# Side-chain edits in a nanobody against a PadR family protein

The target is the transcription regulator PadR N-terminal domain-containing protein from Candidatus Solincola.

Target sequence: MPHGFGADWAQGRGVLKRLLGPAILLLLAEKPQHGYELMGKLKEMGVTQGRDPSVLYRFLRYLERSGMAESTLDDSGSGPARKVYNLTPDGMDMLDMWAANLEEFSSLLEQFKKRYQNLEGEKE

Starting nanobody, numbered sequentially rather than by an antibody scheme: EVQLVESGGGLVQAGESLRLSCAASGSISSIDLAGWYRQPPGKQREGVAAILFEDDPLYAESVKGRFAISKANAKNTVYLQMNSLRPEDTAVYYCKVVEDKQKYWGQGTQVTVSS

Structure prediction before any mutation:
């Protein structure tokens, strides 16, 4: 059994893990940002679920390797230079594809919730 | 270095199917992204379909449910199955592979769908 498969499934972390990529792309489409800013916004969205920041930085590395994001050093502020990530045109294409596929996923979740709620009604 | 050669384009009637192939000169089992893009007449290139590192396919809204991307690692080939073709699918179709920030493009293959 792959490590984490059963635990992720039971706690719904697999679903939220699948949303991390699209959420990062969406935030970068809104503006270029530091990794620190991304983490704060992802936490506010509820996508991180308290996970280690290293997951974010591993995914940012993947986005750079795949050409969906790029980074530059920003030393214009006070303090040490930090990476600023920005979405590439290829990354925008990927975000559009993910957005196009979200409707089917949303419909599946709504169907699941309705069927489960019907069971709760039957118990009462 | 990876060289990509597309094939399978042509002229078809609306409602018909085509299968595009993209043959790679090297292994595609370890690439970061494989995808298909298209450039309709007089328009900018747009994304059509992609396979991410873990083989989860994604599609543009305009082709979802009609097109299917796949790859055959043993044949070093990426495919695009295009069903229920429409005149608006007319474009030059390009295969793309990305490996560690290096982008590789095919030469393009013309797909023309007549009404």

All structures and outcomes described here are computed predictions, and none comes from an experiment.

Trial 1. The binder's edits are Leu33 to Thr in CDR1 and Asp100 to Trp in CDR3. Leu33 grazes target Ser66 and Met94, while Asp100 forms a salt bridge with target Arg65. The result is a predicted loss against the parent, here the starting design. No reliable pose emerges. Either a smaller nonpolar surface at 33 or a bulky ring at 100 could be responsible.

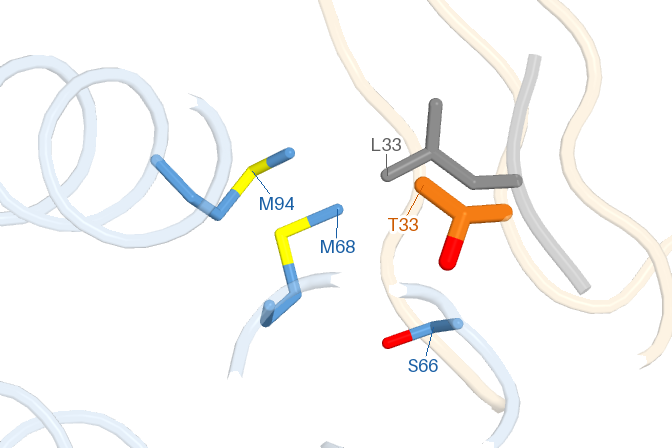
Leu33 to Thr, with the old side chain in gray, the new one in orange, and target Ser66, Met68 and Met94 in blue. In every panel, a dashed line is a polar contact in that particular model; the text counts only contacts that most of the models share.

Trial 2. Each CDR takes an edit: Asp32 to Thr, Tyr59 to Met and Glu99 to Ile. Asp32 pairs with target Arg65, lies against Ser66 and has a backbone hydrogen bond to Tyr62. Binder Tyr59 bonds through its backbone to target Asn101, and Glu99 brushes target Arg65. A predicted loss follows, with the binder's placement uncertain. Removing acidic groups near the positively charged arginine is a plausible cause.

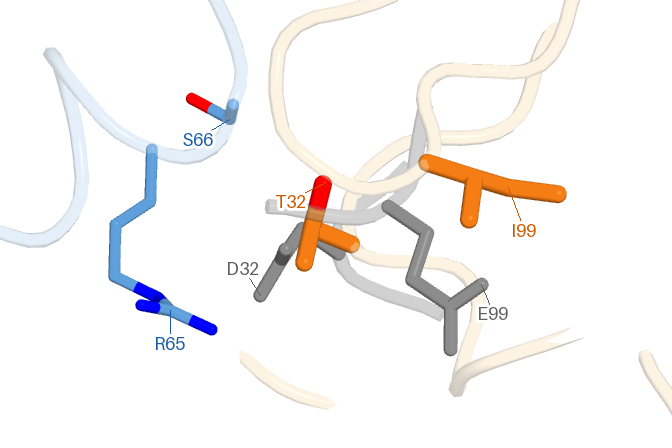
Asp32 to Thr and Glu99 to Ile, beside target Arg65 and Ser66.

Trial 3. Leu52 to Phe and Leu58 to Asp alter CDR2. Both leucines rest on target Met94 and Trp98, and Leu58 also meets target Met97. Together they give a predicted loss and no dependable structure. Burying a carboxylate against this nonpolar helix face is probably costly, although the phenylalanine may contribute.

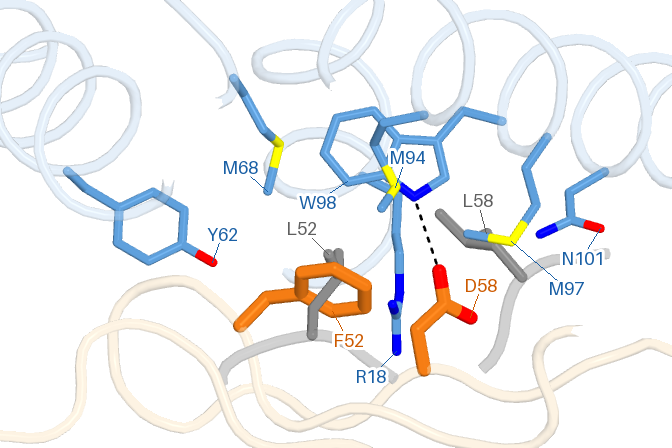
Leu52 to Phe and Leu58 to Asp, with target residues including Met94, Met97 and Trp98.

Trial 4. The sole edit is Lys101 to Trp in CDR3. The lysine lies along target Glu64 and Arg65, sharing a main-chain hydrogen bond with the latter. This is a predicted loss. The new contacts cannot be assigned, but the fused rings of tryptophan may fit poorly against this charged stretch of helix.

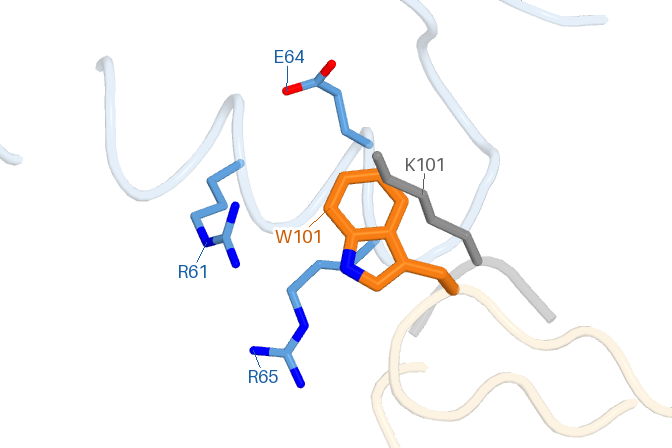
Lys101 to Trp, near target Arg61, Glu64 and Arg65.

Trial 5. Phe53 to Arg accompanies Leu58 to Asp in CDR2. Phe53 leans on target Tyr62 and bonds to it through the backbone, while Leu58 covers target Met94, Met97 and Trp98. The pair brings a predicted loss, leaving the complex poorly defined. Both edits put charge where nonpolar packing was, and either could be the cause.

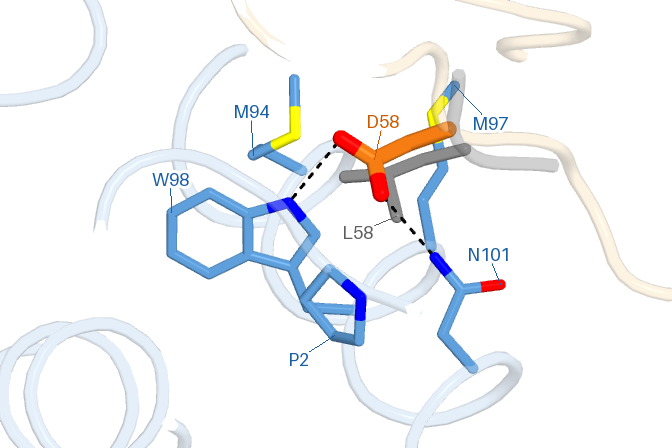
Leu58 to Asp, with target residues including Met94, Met97, Trp98 and Asn101.

Trial 6. Ala50 to Arg and Tyr59 to His in CDR2 join Lys103 to Glu in CDR3. The old residues respectively touch target Met94, bond to Asn101 and pair with Asp90. The outcome is a predicted loss without a trustworthy pose. Arginine may suit the methionine surface poorly, and glutamate may repel target Asp90, but the effects cannot be separated.

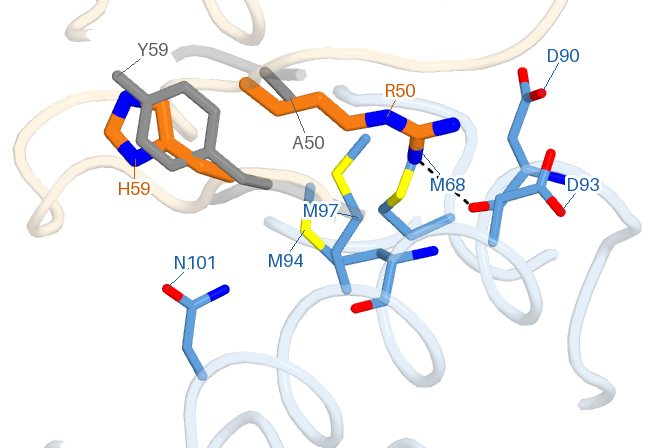
Ala50 to Arg and Tyr59 to His, with target residues including Asp90, Met94, Met97 and Asn101.

Trial 7. Tyr59 to Phe and Asp100 to Asn change the binder residues that make a backbone bond to target Asn101 and a salt bridge to target Arg65, respectively. The prediction is essentially unchanged, and the parent stays. Phe59 only skims target Met97, Ala100 and Asn101, and binder Asn100 just reaches the arginine. Neither the tyrosine hydroxyl nor this particular salt bridge appears essential.

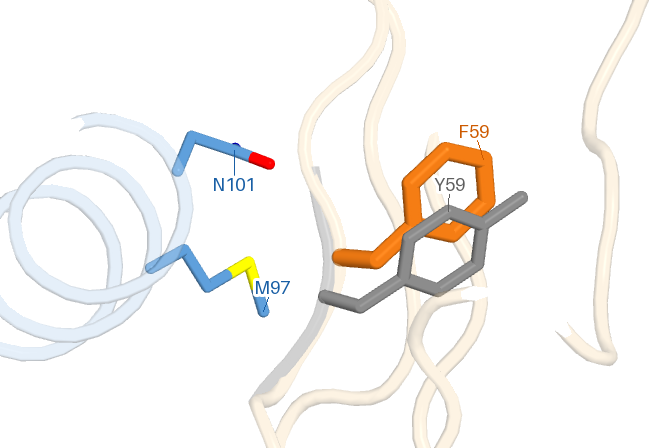
Tyr59 to Phe, beside target Met97 and Asn101.

Trial 8. Leu33 to Asp changes the CDR1 residue that lightly contacts target Ser66 and Met94. It produces a predicted loss, and the binder cannot be placed with confidence. A likely reason is that aspartate would give up water near the methionine without finding a compensating positive charge.

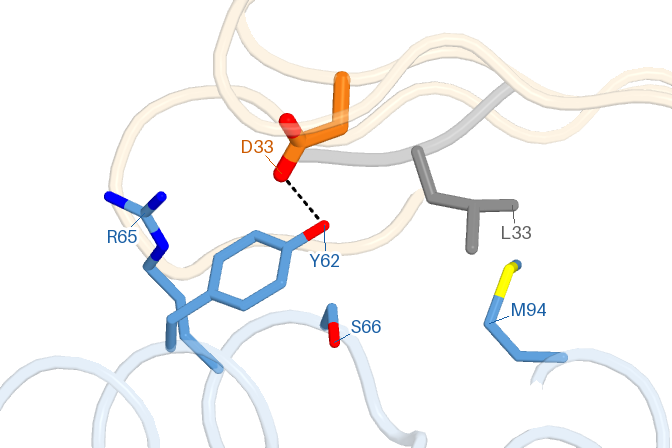
Leu33 to Asp, among target Tyr62, Arg65, Ser66 and Met94.

Trial 9. Tyr59 to Met is made alone, at the CDR2 position whose backbone bonds to target Asn101. Neither gain nor loss is predicted, so the parent is retained. Met59 keeps the bond, and binder Leu33 settles against target Ser66. A main-chain interaction can survive a change of side chain, which probably explains the tolerance and points to the other edits in trial 2.

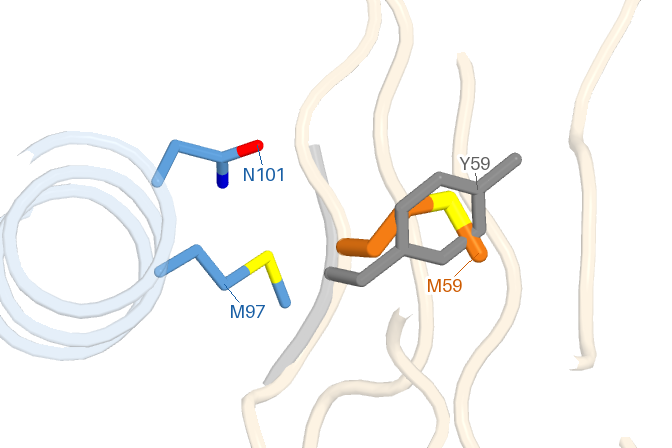
Tyr59 to Met, beside target Met97 and Asn101.

Trial 10. Leu58 to Phe replaces the CDR2 side chain seated on target Met94, Met97 and Trp98. The design shows a predicted loss, with no reliable geometry to inspect. Since phenylalanine is also hydrophobic, the site seems to select for leucine's size and shape as well as its nonpolar character.

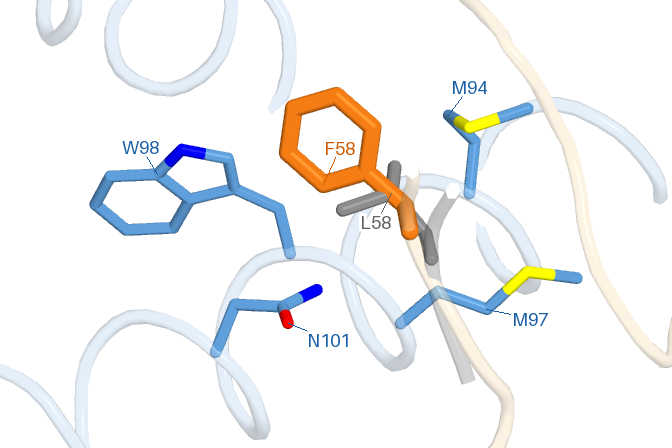
Leu58 to Phe, with target Met94, Met97, Trp98 and Asn101.

Trial 11. Lys101 to Tyr changes the CDR3 residue lying against target Glu64 and Arg65. The predicted outcome is about level, and the edit is not kept. Tyrosine preserves that packing and the main-chain bond. Elsewhere, binder Phe53 gains contact with target Ser66, but Asp32 and Phe53 lose their backbone bonds to target Tyr62, and Ala50 leaves target Met94. The lysine's charge looks dispensable, so tryptophan's difficulty in trial 4 is more likely one of bulk or shape.

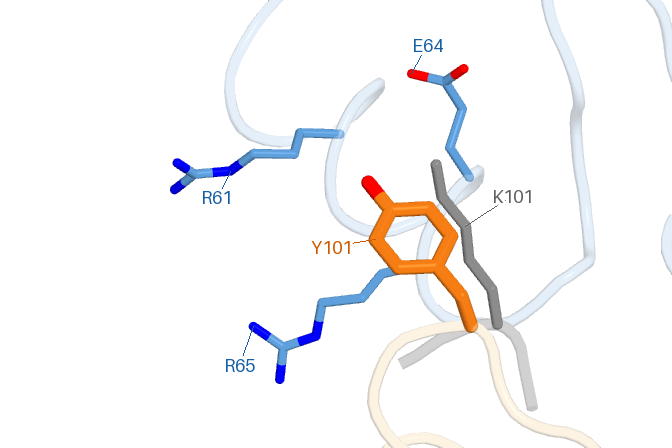
Lys101 to Tyr, near target Arg61, Glu64 and Arg65.

Trial 12. Asp32 to Asn and Leu33 to Val in CDR1 come with Val98 to Leu in CDR3. Asp32 pairs with target Arg65, Leu33 grazes target Met94, and all three touch target Ser66 to some degree. These conservative edits add up to a predicted loss and an unresolved pose. The missing charge or the altered fit around the serine could account for it.

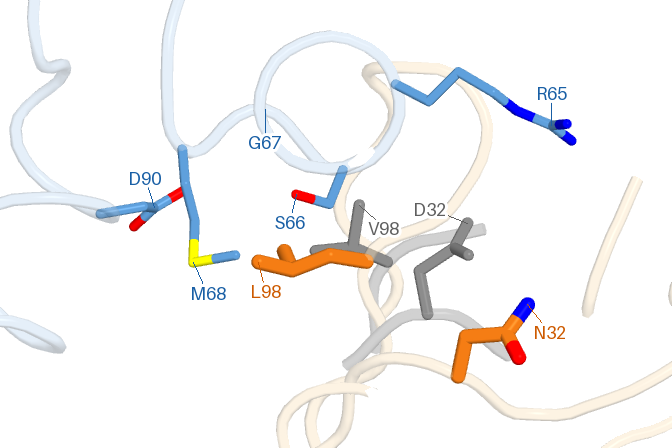
Val98 to Leu and Asp32 to Asn, with target residues including Arg65, Ser66 and Gly67.

Trial 13. Leu33 to Phe is the only edit, at the CDR1 position loosely touching target Ser66 and Met94. It yields a predicted gain and becomes the parent. The ring packs against both residues and against Met68 in a target loop, apparently filling space that leucine leaves open. CDR2 also adjusts: the backbone bond to target Tyr62 passes from binder Phe53 to Leu52, and Phe53 trades that tyrosine for target Gly21 and Pro22.

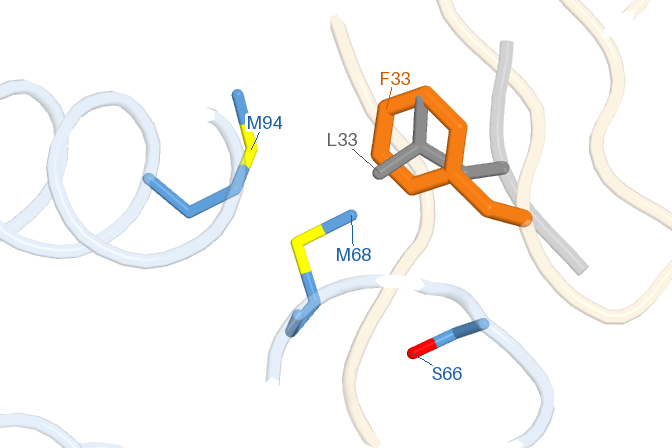
Leu33 to Phe, with target Ser66, Met68 and Met94.

Trial 14. The binder receives Asp32 to Met, Tyr59 to Met and Val98 to Met. The old residues supply, in order, a salt bridge to target Arg65, a backbone bond to Asn101 and packing against Ser66. The predicted loss is large. Met32 touches target Tyr62, Arg65 and Ser66 but lacks aspartate's salt bridge and backbone bond. Met59 keeps its bond, Met98 extends to target Gly67, and binder Phe33 loses target Ser66. Given trial 9, lost polar contacts at 32 or crowding at 98 are the likelier causes.

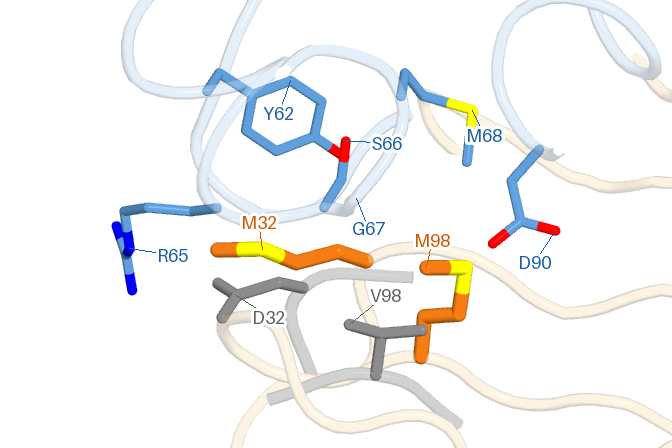
Asp32 to Met and Val98 to Met, with target residues including Tyr62, Arg65, Ser66 and Gly67.

Trial 15. Leu52 to Ile, Asp56 to Ile and Pro57 to Gln all fall in CDR2. Leu52 contacts target Tyr62, Met68 and Met94, Asp56 scarcely reaches target Arg18, and Pro57 has no consistent partner. A predicted gain carries all three into the parent. Ile52 adds target Trp98 to its packing, Ile56 meets target Leu16, Lys17 and Trp98, and Gln57 brushes that lysine. Binder Phe53 recovers its packing and backbone bond with target Tyr62, while Asp55 pairs with target Arg13. Wider nonpolar coverage around the tryptophan probably helps, though no edit is isolated.

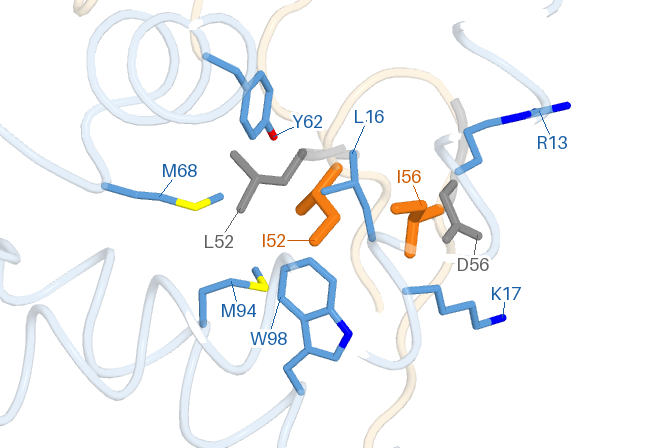
Leu52 to Ile and Asp56 to Ile, with target residues including Leu16, Lys17, Met94 and Trp98.

Trial 16. Asp32 to His is combined with Ile52 to Pro and Leu58 to Ala. Asp32 pairs with target Arg65, while the two CDR2 residues share target Trp98 and touch the nearby methionines. A large predicted loss results, and no credible pose is found. The edits remove an acid, constrain the backbone and shorten a packing side chain, any of which might undermine the interface.

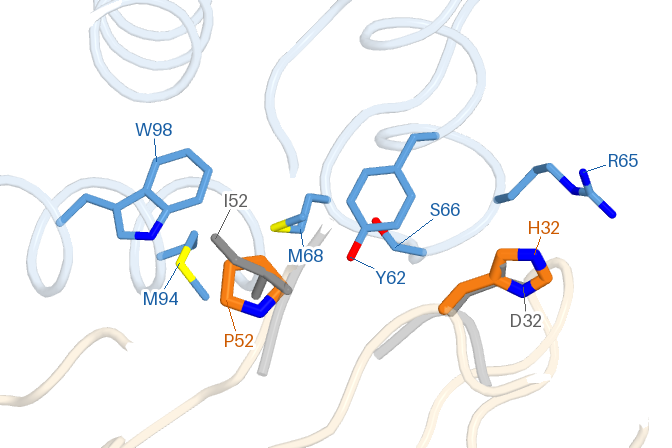
Ile52 to Pro and Asp32 to His, with target residues including Tyr62, Arg65, Met94 and Trp98.

Trial 17. Ile56 to Phe in CDR2 joins Asp100 to Thr and Lys103 to Ser in CDR3. Ile56 spans target Leu16, Lys17 and Trp98, and the others form salt bridges with target Arg65 and Asp90, respectively. The set gives a large predicted loss. Phe56 retains only the tryptophan, Thr100 makes a backbone bond to the arginine, and Ser103 hardly engages the target. Both salt bridges vanish, as does that of binder Asp55 with target Arg13. Since trial 7 tolerates an uncharged residue at 100, the edits at 56 and 103 are the stronger suspects.

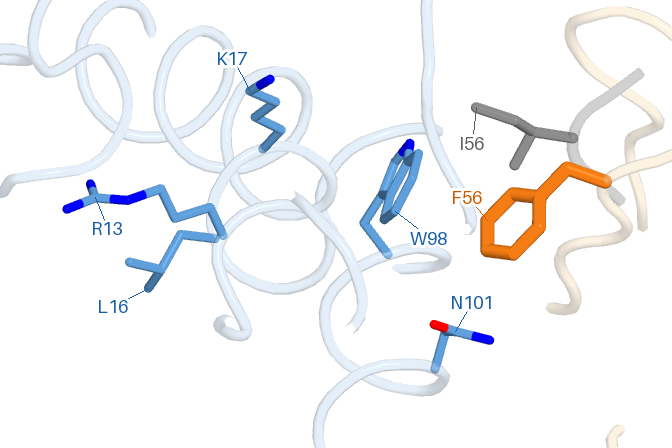
Ile56 to Phe, with target residues including Leu16, Lys17 and Trp98.

Trial 18. The edits are Tyr59 to His and Lys96 to Pro. Tyr59 has its backbone bond to target Asn101, and Lys96, at the base of CDR3, pairs with target Asp90. The comparison shows a predicted loss. His59 keeps the bond, but Pro96 makes no lasting contact, and the links from binder Ser30 and Asp55 to target Arg65 and Arg13 disappear. Proline is the more probable cause, through lost charge or a distorted backbone.

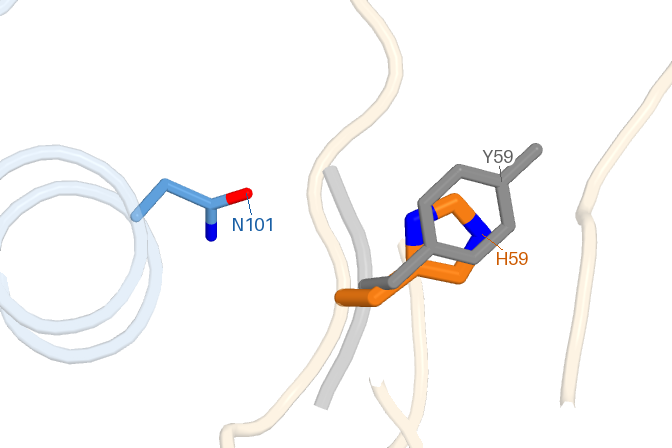
Tyr59 to His, beside target Asn101.

Trial 19. Ala50 to Ile and Phe53 to Tyr modify CDR2. Ala50 only just meets target Met94 and Met97, while Phe53 sits against target Leu16, Phe59 and Tyr62. The result is a predicted gain, and both edits are kept. Ile50 packs against target Met97, and Tyr53 preserves the ring contacts and the backbone bond to target Tyr62. The binder's framework Lys64 gains a hydrogen bond to target Asn101, though Ile52 loses target Tyr62 and Asp55 loses its salt bridge. Fuller packing at 50 may explain the gain; the contacts reveal no role for the new hydroxyl.

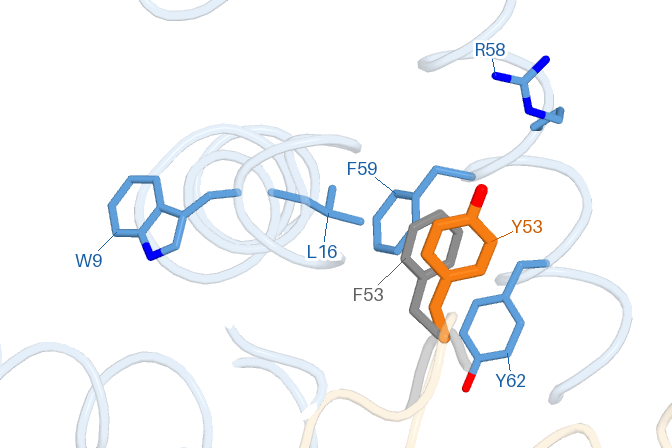
Phe53 to Tyr, with target residues including Leu16, Phe59 and Tyr62.

The design from trial 19 is the best overall, a large predicted gain over the start, with an interface modelled at moderate confidence. It carries Leu33 to Phe, Ala50 to Ile, Leu52 to Ile, Phe53 to Tyr, Asp56 to Ile and Pro57 to Gln.

Final sequence: EVQLVESGGGLVQAGESLRLSCAASGSISSIDFAGWYRQPPGKQREGVAIIIYEDIQLYAESVKGRFAISKANAKNTVYLQMNSLRPEDTAVYYCKVVEDKQKYWGQGTQVTVSS

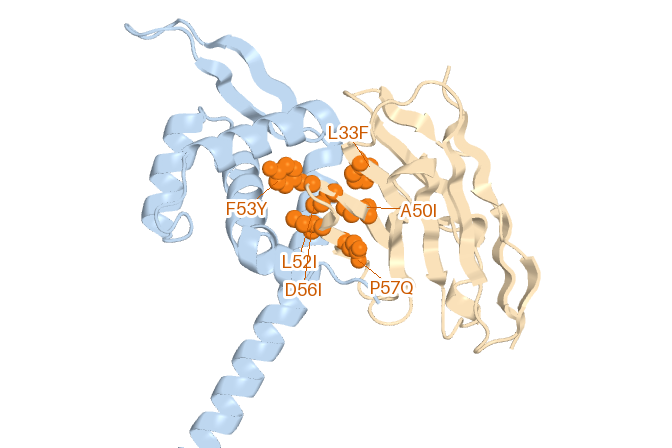
The final complex, with the target in pale blue, the binder in pale orange and side chains that differ from the start as orange spheres.

The predictions favor a binder that covers this target's nonpolar surface with closely fitted side chains. Phenylalanine at binder position 33, reaching target Met68, is the only gain traced to a single edit. Branched aliphatic residues at binder positions 50, 52, 56 and 58 cover target Met94, Met97, Trp98 and Leu16, and an aromatic ring at 53 meets target Phe59 and Tyr62.

Around this core, the predictions favor complementary charges: binder Asp32 against target Arg65, and binder Lys96 and Lys103 against target Asp90. The evidence for these comes from combined edits, and the pairing of binder Lys64 with target Glu104 is untested. Binder positions 59 and 101, which bond through the backbone, accept some substitutions, and position 100 tolerates asparagine.

The clearest things to avoid, each a predicted loss on its own, are aspartate at binder position 33, phenylalanine at 58 and tryptophan at 101. Combined edits also argue, less firmly, against charge at 50, 53 or 58, proline at 52 or 96, and side chains larger than isoleucine at 56 or valine at 98. Added bulk appears to be favored where packing is loose, and seldom where a side chain already fits.